The target is a putative SegE-like GIY-YIG endonuclease domain-containing protein from Enterobacterales, possibly a single domain of it.

Target sequence: MFYKDQWNISDVTDGNYTSFVYIIEFPETGEFYYGKKMIYQKVKSIDKLKVNSVESNWKNYTGSSKTVNAMIDAGMDYTKKILYCVKSDAEASIIETALISYFGLHPDNLNKAILCKARLPKNRRDLFNVLQDLVAMLGNR

Its site includes a helical face (Lys66, Thr67, Ala70, Met71, Asp73, Ala74), a strand residue (Glu31) and loop residues (Glu28, Thr29, Gly75, Met76, Pro107, Asp108, Lys112). The starting design, a 70-residue minibinder, meets it mainly through helices 1 and 3.

Starting binder sequence: QEFTPEERRRLDALRELVEEIREEMGGDDPAIRAILAQIEEAKARQSLEGLEEAKEEFIALIREFRRRRQ

The predicted pose of the binder on its target:
């Protein structure tokens, strides 16, 4: 069991990434939620990362879902795990959308919508391999 | 003794969750009404133990409700 209210990765601010995709799980009900988060304010891709970029609230972040945040605020047990770190918000959006599309019909999934408008990248083999690994890792729900 | 701000947030959040499930169920479920009454009683008594009991009843309801929808 990882520490409650902490990510499984303690620091993602080494300058190699600008976004990550995560899962929040509630063991008491079996419910789960996928999301993404930008590591720095207003930095959507690695080519826009600067020495004076301001870190986001990613350490304490628990998503934008009203239901998920109410469950956490009500004191339900939960874990939060960074699944994959990426160099752009577009890549995070693609991974998040794929996970919600694949797992979102599960009755225990807490995601309510797919809100993604992203172009597929030209060099997509690596992202495909990542998705295959994530689906295999997350697959027995 | 009054709830701390954190304990008050826990109560408000639990009430919000119960109301949300009430809406999903169509709004007239005796178990939901009982849990809402437990929450209000815990608030009136400023009882953290009562709030925890209401939370446990809500968790049990969620597990049962979700299983029926499968």
């Amino acid at each position: 069991m990882f520490y409650k209210d902490q990510w499984n990765i303690s620091d993602v601010t080494d300058g190699n990434y600008t976004s990550f995709v995560y899962i929040i799980e509630f063991p008491e009900t079996g419910e789960f939620y996928y999301g993404k988060k930008m590591i720095y304010q207003k930095v959507k891709s690695i080519d826009k990362l600067k020495v004076n970029s301001v870190e986001s609230n990613w350490k304490n972040y628990t998503g934008s879902s009203k239901t998920v945040n109410a469950m956490i605020d009500a004191g339900m047990d939960y874990t939060k795990k960074i699944l994959y770190c990426v160099k752009s918000d577009a890549e995070a959006s693609i991974i998040e959308t794929a996970l919600i599309s694949y797992f979102g019909l599960h009755p225990d999934n807490l995601n309510k919508a797919i809100l993604c408008k992203a172009r597929l990248p030209k060099n997509r083999r690596d992202l495909f391999n990542v998705l295959q690994d994530l689906v295999a890792m997350l697959g027995n729900r | 003794q009054e709830f701390t701000p954190e304990e008050r947030r826990r109560l408000d959040a639990l009430r919000e969750l119960v109301e949300e499930i009430r809406e999903e169920m169509g709004g007239d479920d005796p178990a939901i009404r009982a849990i809402l009454a437990q929450i209000e009683e815990a608030k009136a008594r400023q009882s953290l133990e009562g709030l925890e009991e209401a939370k446990e009843e809500f968790i049990a309801l969620i597990r049962e409700f979700r299983r029926r929808r499968q």

All structures and binding effects described here come from computation, not experiment. Each candidate makes substitutions in the best design so far and is compared with it.

## Candidate 1

What does E16R/E20L/R63Q do to binding?

Prediction: The modelled interaction gets much weaker. In helix 1, binder Glu16 and Glu20 give up salt bridges to target Lys66 and Lys112, and Leu20, though it rests against the target, cannot keep the hydrogen bond to target Thr67. In helix 3, binder Gln63 preserves arginine's hydrogen bond to the target's Glu28 backbone. Lost charge pairing is a plausible cause, but no substitution is isolated.

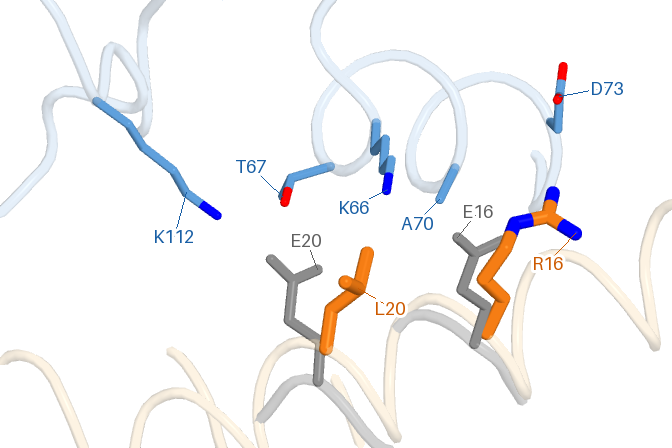
E20L and E16R near target Lys66, Thr67, Asp73 and Lys112, with old side chains gray, new ones orange and target residues blue. Throughout, dashed lines are the polar contacts of just the one model drawn; the text follows the consensus of the predictions, so the two can differ.

## Candidate 2

How does A13V fare in helix 1?

Prediction: It is expected to be a far weaker binder. The binder's Ala13 nestles against target Ala70, Asp73 and Ala74; with valine, no reliable bound structure emerges. A branched side chain probably crowds this close approach between helices.

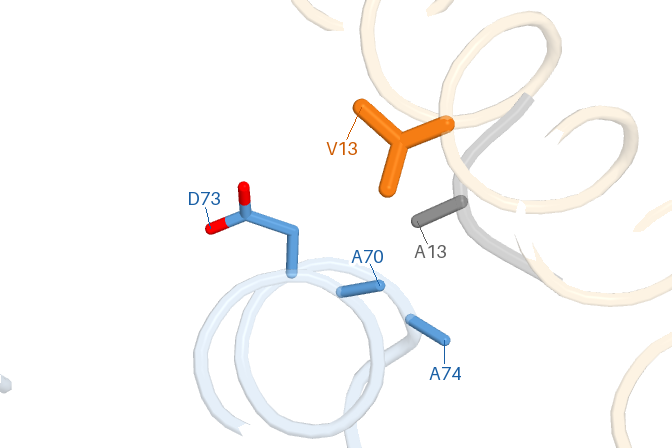
A13V beside target Ala70, Asp73 and Ala74.

## Candidate 3

What follows from L14G, one position along?

Prediction: It is predicted to destabilize the complex greatly, leaving the binder's placement uncertain. Binder Leu14 only grazes target Ala74, so lost contact explains little. Flexible glycine may instead undermine helix 1 itself.

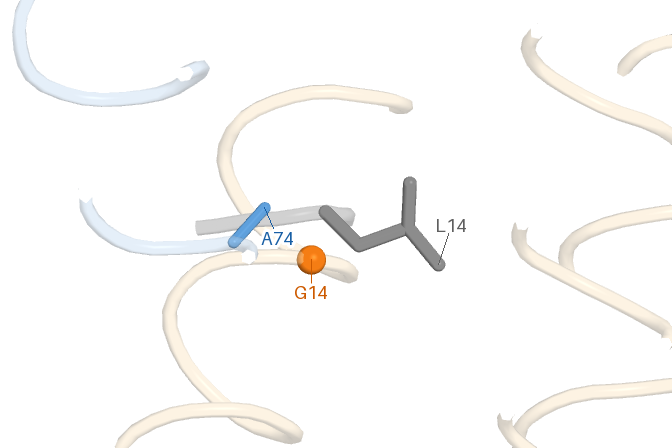
L14G beside target Ala74.

## Candidate 4

What is the effect of I62L in helix 3?

Prediction: The swap is predicted to be very harmful. Both isomers lie against target Thr29, so the contacts do not explain the drop. Leucine branches farther from the backbone, a shape that may fit poorly here.

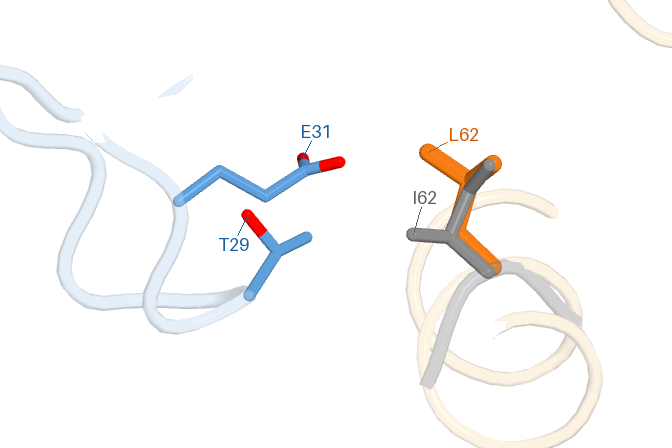
I62L near target Thr29 and Glu31.

## Candidate 5

How does the binder respond to A13M?

Prediction: The computed interaction weakens sharply. Alanine's fit against target Ala70, Asp73 and Ala74 gives way to an uncertain binding arrangement. Methionine is flexible, but its length seems hard to accommodate in this design.

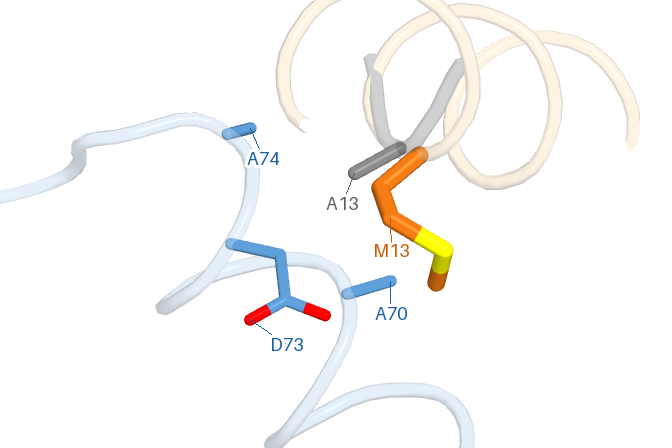
A13M, laid onto the earlier design's pose, with target Ala70, Asp73 and Ala74.

## Candidate 6

What happens with R66K/R69Q, late in helix 3?

Prediction: The pair is predicted to stabilize the complex and is carried forward. Binder Lys66 keeps arginine's salt bridge to target Glu31, adds another to target Asp108 and hydrogen-bonds to the target's Pro107 backbone. Binder Gln69 brushes that proline, whereas Arg69 has no lasting contact. A positive charge suits this acidic patch, though either substitution could supply the gain.

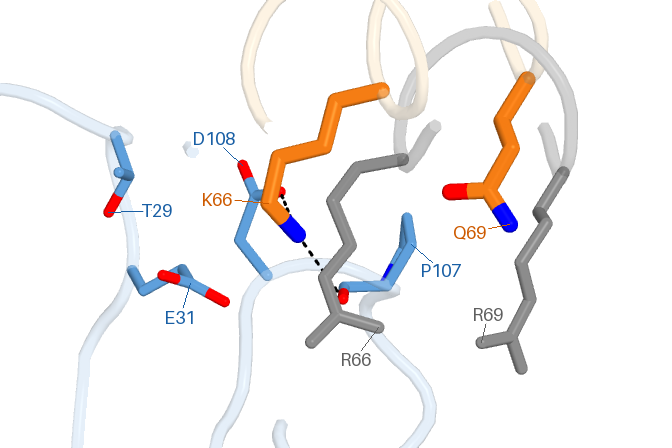
R66K and R69Q near target Glu31, Pro107 and Asp108.

## Candidate 7

How does L17F/I59L affect the complex?

Prediction: The modelled interaction becomes far weaker, with no dependable docking position. Before the change, binder Leu17 sits on target Ala70 and Met71, and binder Ile59 on target Glu28. The bulky ring may overfill leucine's hydrophobic space, but this pair alone cannot show which substitution is responsible.

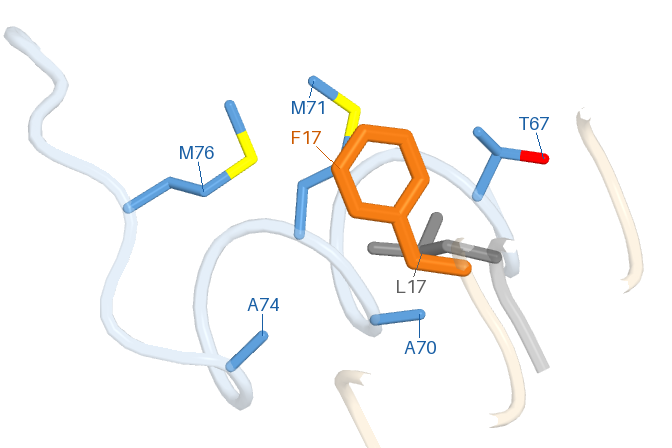
L17F near target Ala70, Met71, Ala74 and Met76.

## Candidate 8

What does I62T bring to helix 3?

Prediction: It is predicted to be helpful and joins the best design so far. Threonine still touches target Thr29, while binder Lys66 loses its salt bridge to target Asp108, so the contacts offer no clear reason. Threonine, like isoleucine and unlike leucine, branches next to the backbone; a smaller, more polar version of that shape may suit these polar surroundings.

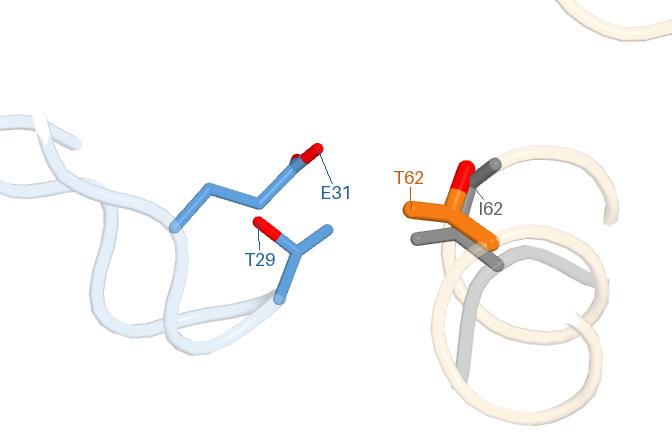
I62T near target Thr29 and Glu31.

## Candidate 9

How does E2P/E20M/E57S compare?

Prediction: Expected binding is about the same, and the substitutions are not kept. Binder Met20 trades glutamate's hydrogen bond to target Thr67 for packing against target Lys66 and Thr67. Binder Glu24 gains a salt bridge to target Lys112, perhaps compensating. Binder positions 2 and 57 make no persistent target contact before or after.

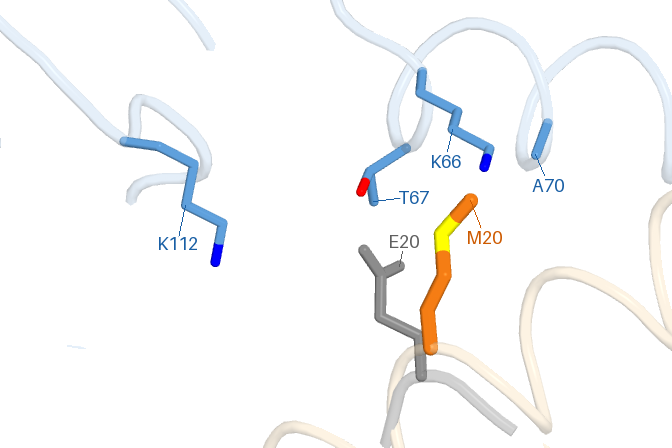
E20M near target Lys66, Thr67 and Lys112.

## Candidate 10

What comes of restoring the binder's arginine with K66R?

Prediction: The reversal is predicted to be harmless but no gain, so lysine stays. Arginine keeps the salt bridge to target Glu31 and touches target Asp108, but loses the hydrogen bond to the target's Pro107 backbone. Either positive residue seems adequate, which cautions against crediting candidate 6 to lysine alone.

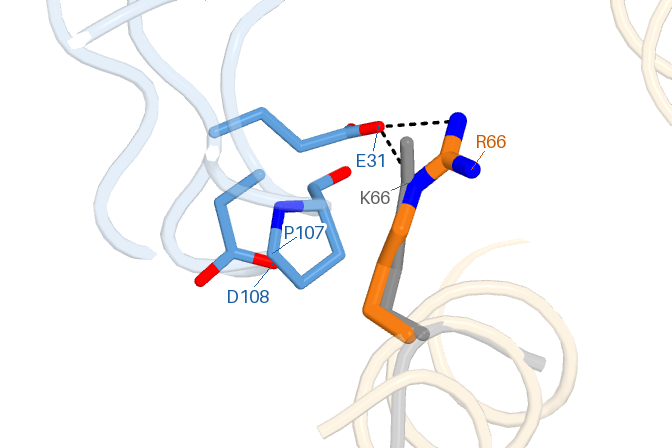
K66R near target Glu31, Pro107 and Asp108.

## Candidate 11

What is the outcome of Q1G/E16F/I21L?

Prediction: This candidate is expected to be a stronger binder and becomes the best design so far. Binder Glu16 by now only skims target Ala70, whereas Phe16 lies against both Ala70 and Lys66 of the target. The ring plausibly covers alanine's methyl group and lysine's hydrocarbon stem. Binder positions 1 and 21 have no stable target contact either way, but may still contribute.

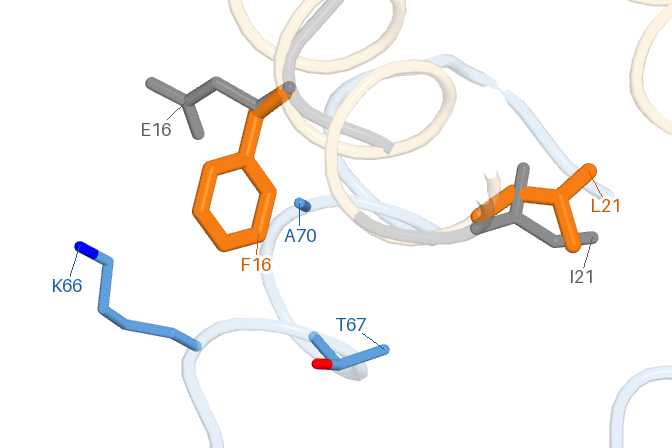
E16F and I21L, with target Lys66, Thr67 and Ala70.

## Candidate 12

What does F58L do in helix 3?

Prediction: The modelled interaction is essentially unchanged, and phenylalanine stays. Its faint contact with target Met76 disappears, while binder Lys55 settles against that methionine and binder Leu14 against target Ala74. The ring appears peripheral to the interface.

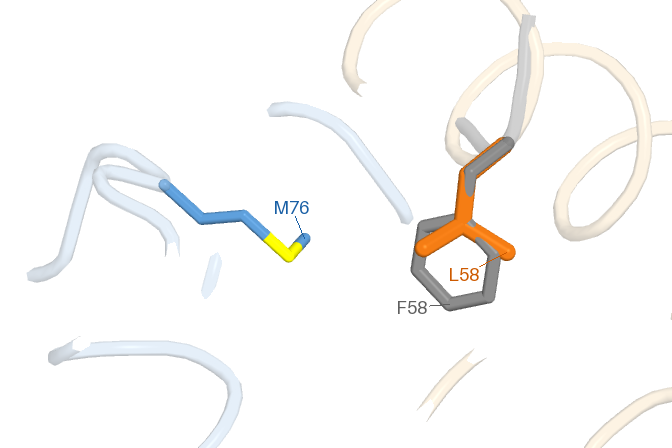
F58L near target Met76.

## Candidate 13

How does L14V/Q46N/E57D perform?

Prediction: The set is predicted to be harmless, without earning a place. Binder Val14 meets target Ala74 more fully than leucine does, while binder positions 46 and 57 remain without sustained contacts. Unlike glycine, valine may retain enough hydrophobic bulk to support helix 1.

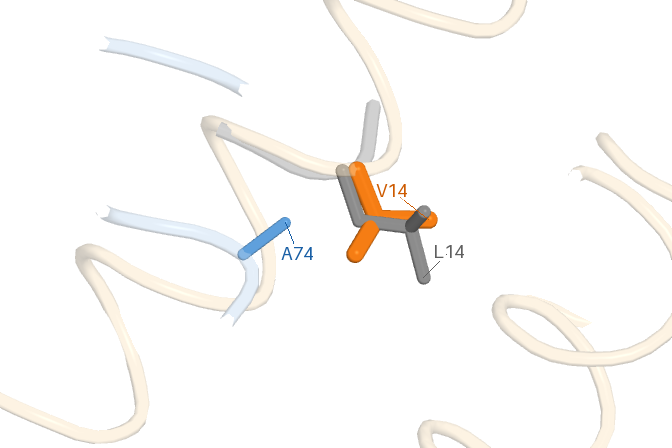
L14V beside target Ala74.

## Candidate 14

What results from A13M/E20S?

Prediction: The pair is predicted to destabilize the complex. In this background, binder Met13 does fit against target Ala70, Asp73 and Ala74, as alanine does. Binder Ser20, however, loses glutamate's hydrogen bond to target Thr67 and salt bridge to target Lys112. Both the added bulk and the shortened reach may carry a cost.

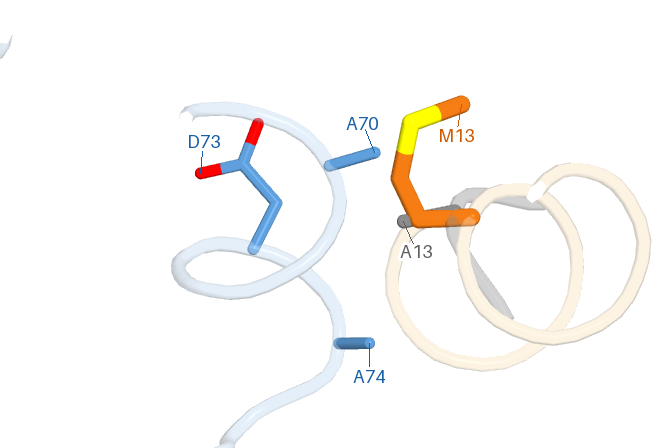
A13M beside target Ala70, Asp73 and Ala74.

## Candidate 15

What does I59L do on its own?

Prediction: Computed binding holds about level, so isoleucine remains. Leucine keeps contact with target Glu28 and Met76 but not Thr29. Meanwhile, binder Arg63 gains a hydrogen bond to the target's Glu28 backbone, and binder Lys66 a salt bridge to target Asp108. This tolerance points to L17F as the likelier problem in candidate 7, although the background differs.

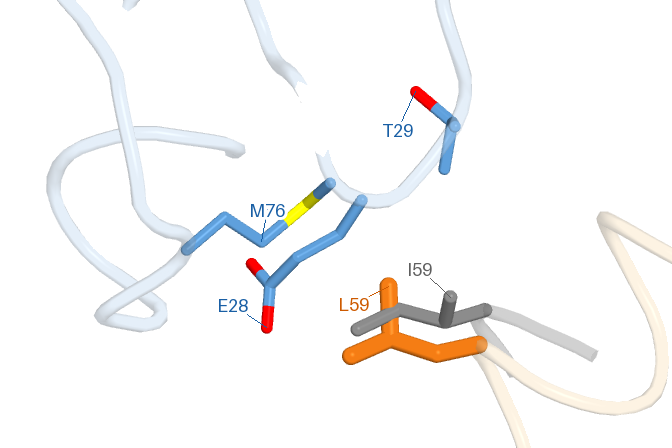
I59L near target Glu28, Thr29 and Met76.

## Candidate 16

How does R9F/A13K/E20M affect helix 1's interaction with the target?

Prediction: It is expected to be a much weaker binder. Binder Phe9 leans on target Asp73, which arginine only grazes. Binder Lys13 keeps alanine's neighbours without forming a salt bridge to that aspartate. Binder Met20 scarcely reaches target Thr67 and gives up glutamate's polar bonds. Since E20M is tolerated in candidate 9, crowding at position 13 is a reasonable but unproven suspect.

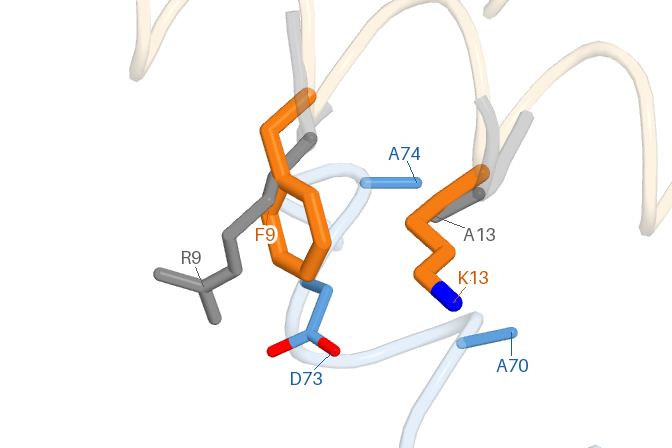
A13K and R9F near target Ala70, Asp73 and Ala74.

## Candidate 17

What is the effect of R10K in helix 1?

Prediction: The modelled interaction hardly changes, and arginine is retained. Binder Arg10 lightly touches target Asp73 and Ala74; lysine rests on that alanine, while binder Arg9 comes against the aspartate. This edge position seems to accept either long, positive side chain.

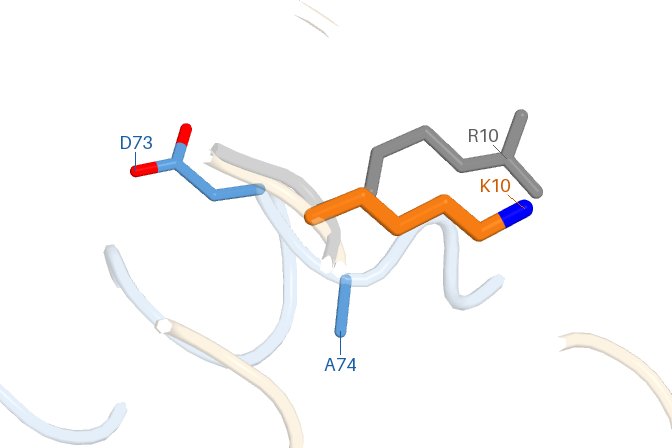
R10K near target Asp73 and Ala74.

## Candidate 18

How does A13S fare?

Prediction: It is predicted to be harmless, with no advantage over alanine, which stays. Serine keeps the contacts with target Ala70, Asp73 and Ala74, and binder Arg9 also meets that aspartate. Given the larger residues tried here, small size appears to matter more than strict hydrophobicity.

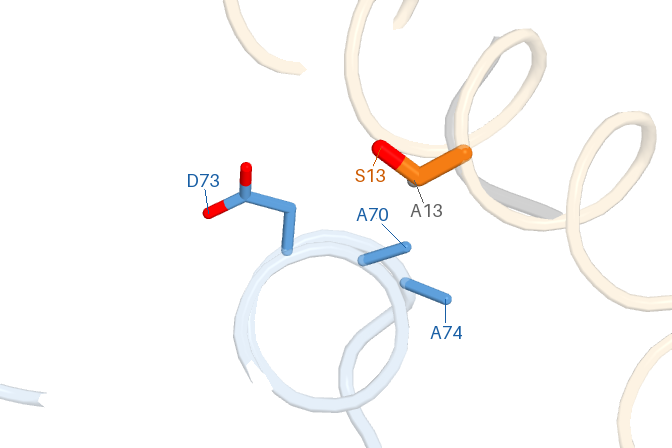
A13S beside target Ala70, Asp73 and Ala74.

## The resulting design

The best design overall is candidate 11, carrying Q1G/E16F/I21L/I62T/R66K/R69Q. It is expected to be a far stronger binder than the start, and its interface is modelled with confidence.

Final binder sequence: GEFTPEERRRLDALRFLVEELREEMGGDDPAIRAILAQIEEAKARQSLEGLEEAKEEFIALTREFKRRQQ

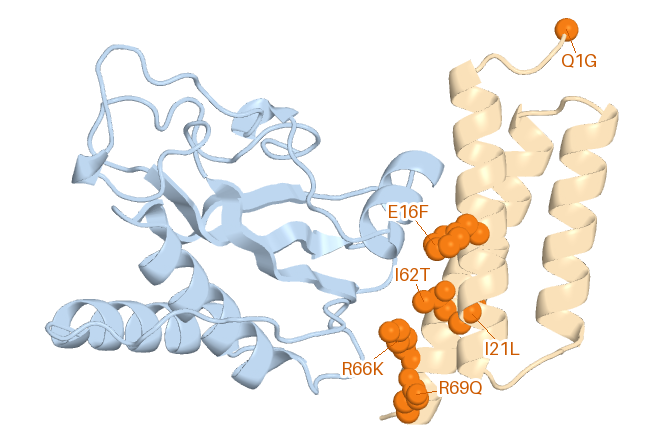
The final complex, target pale blue and binder pale orange, with side chains that differ from the start as orange spheres.

## What this target wants

On binder helix 1, the predictions favor alanine or serine at position 13, close against target Ala70, Asp73 and Ala74. Beside it, Leu17 covers target Ala70 and Met71, and Phe16, introduced alongside other substitutions, covers target Lys66 and Ala70. Binder Glu20 links target Thr67 and Lys112, though methionine is tolerated in one combination where binder Glu24 supplies the salt bridge.

On binder helix 3, they favor isoleucine or leucine at position 59 against target Glu28 and Met76, threonine at 62 against target Thr29, and lysine or arginine at 66 facing target Glu31. Binder Lys55 adds a hydrogen bond to the target's Gly75 backbone.

In the binder, the predictions argue against anything larger than serine at position 13, glycine at 14 and leucine at 62. Less certainly, they also discourage phenylalanine at 17 and removing Glu20 without replacing its polar contacts.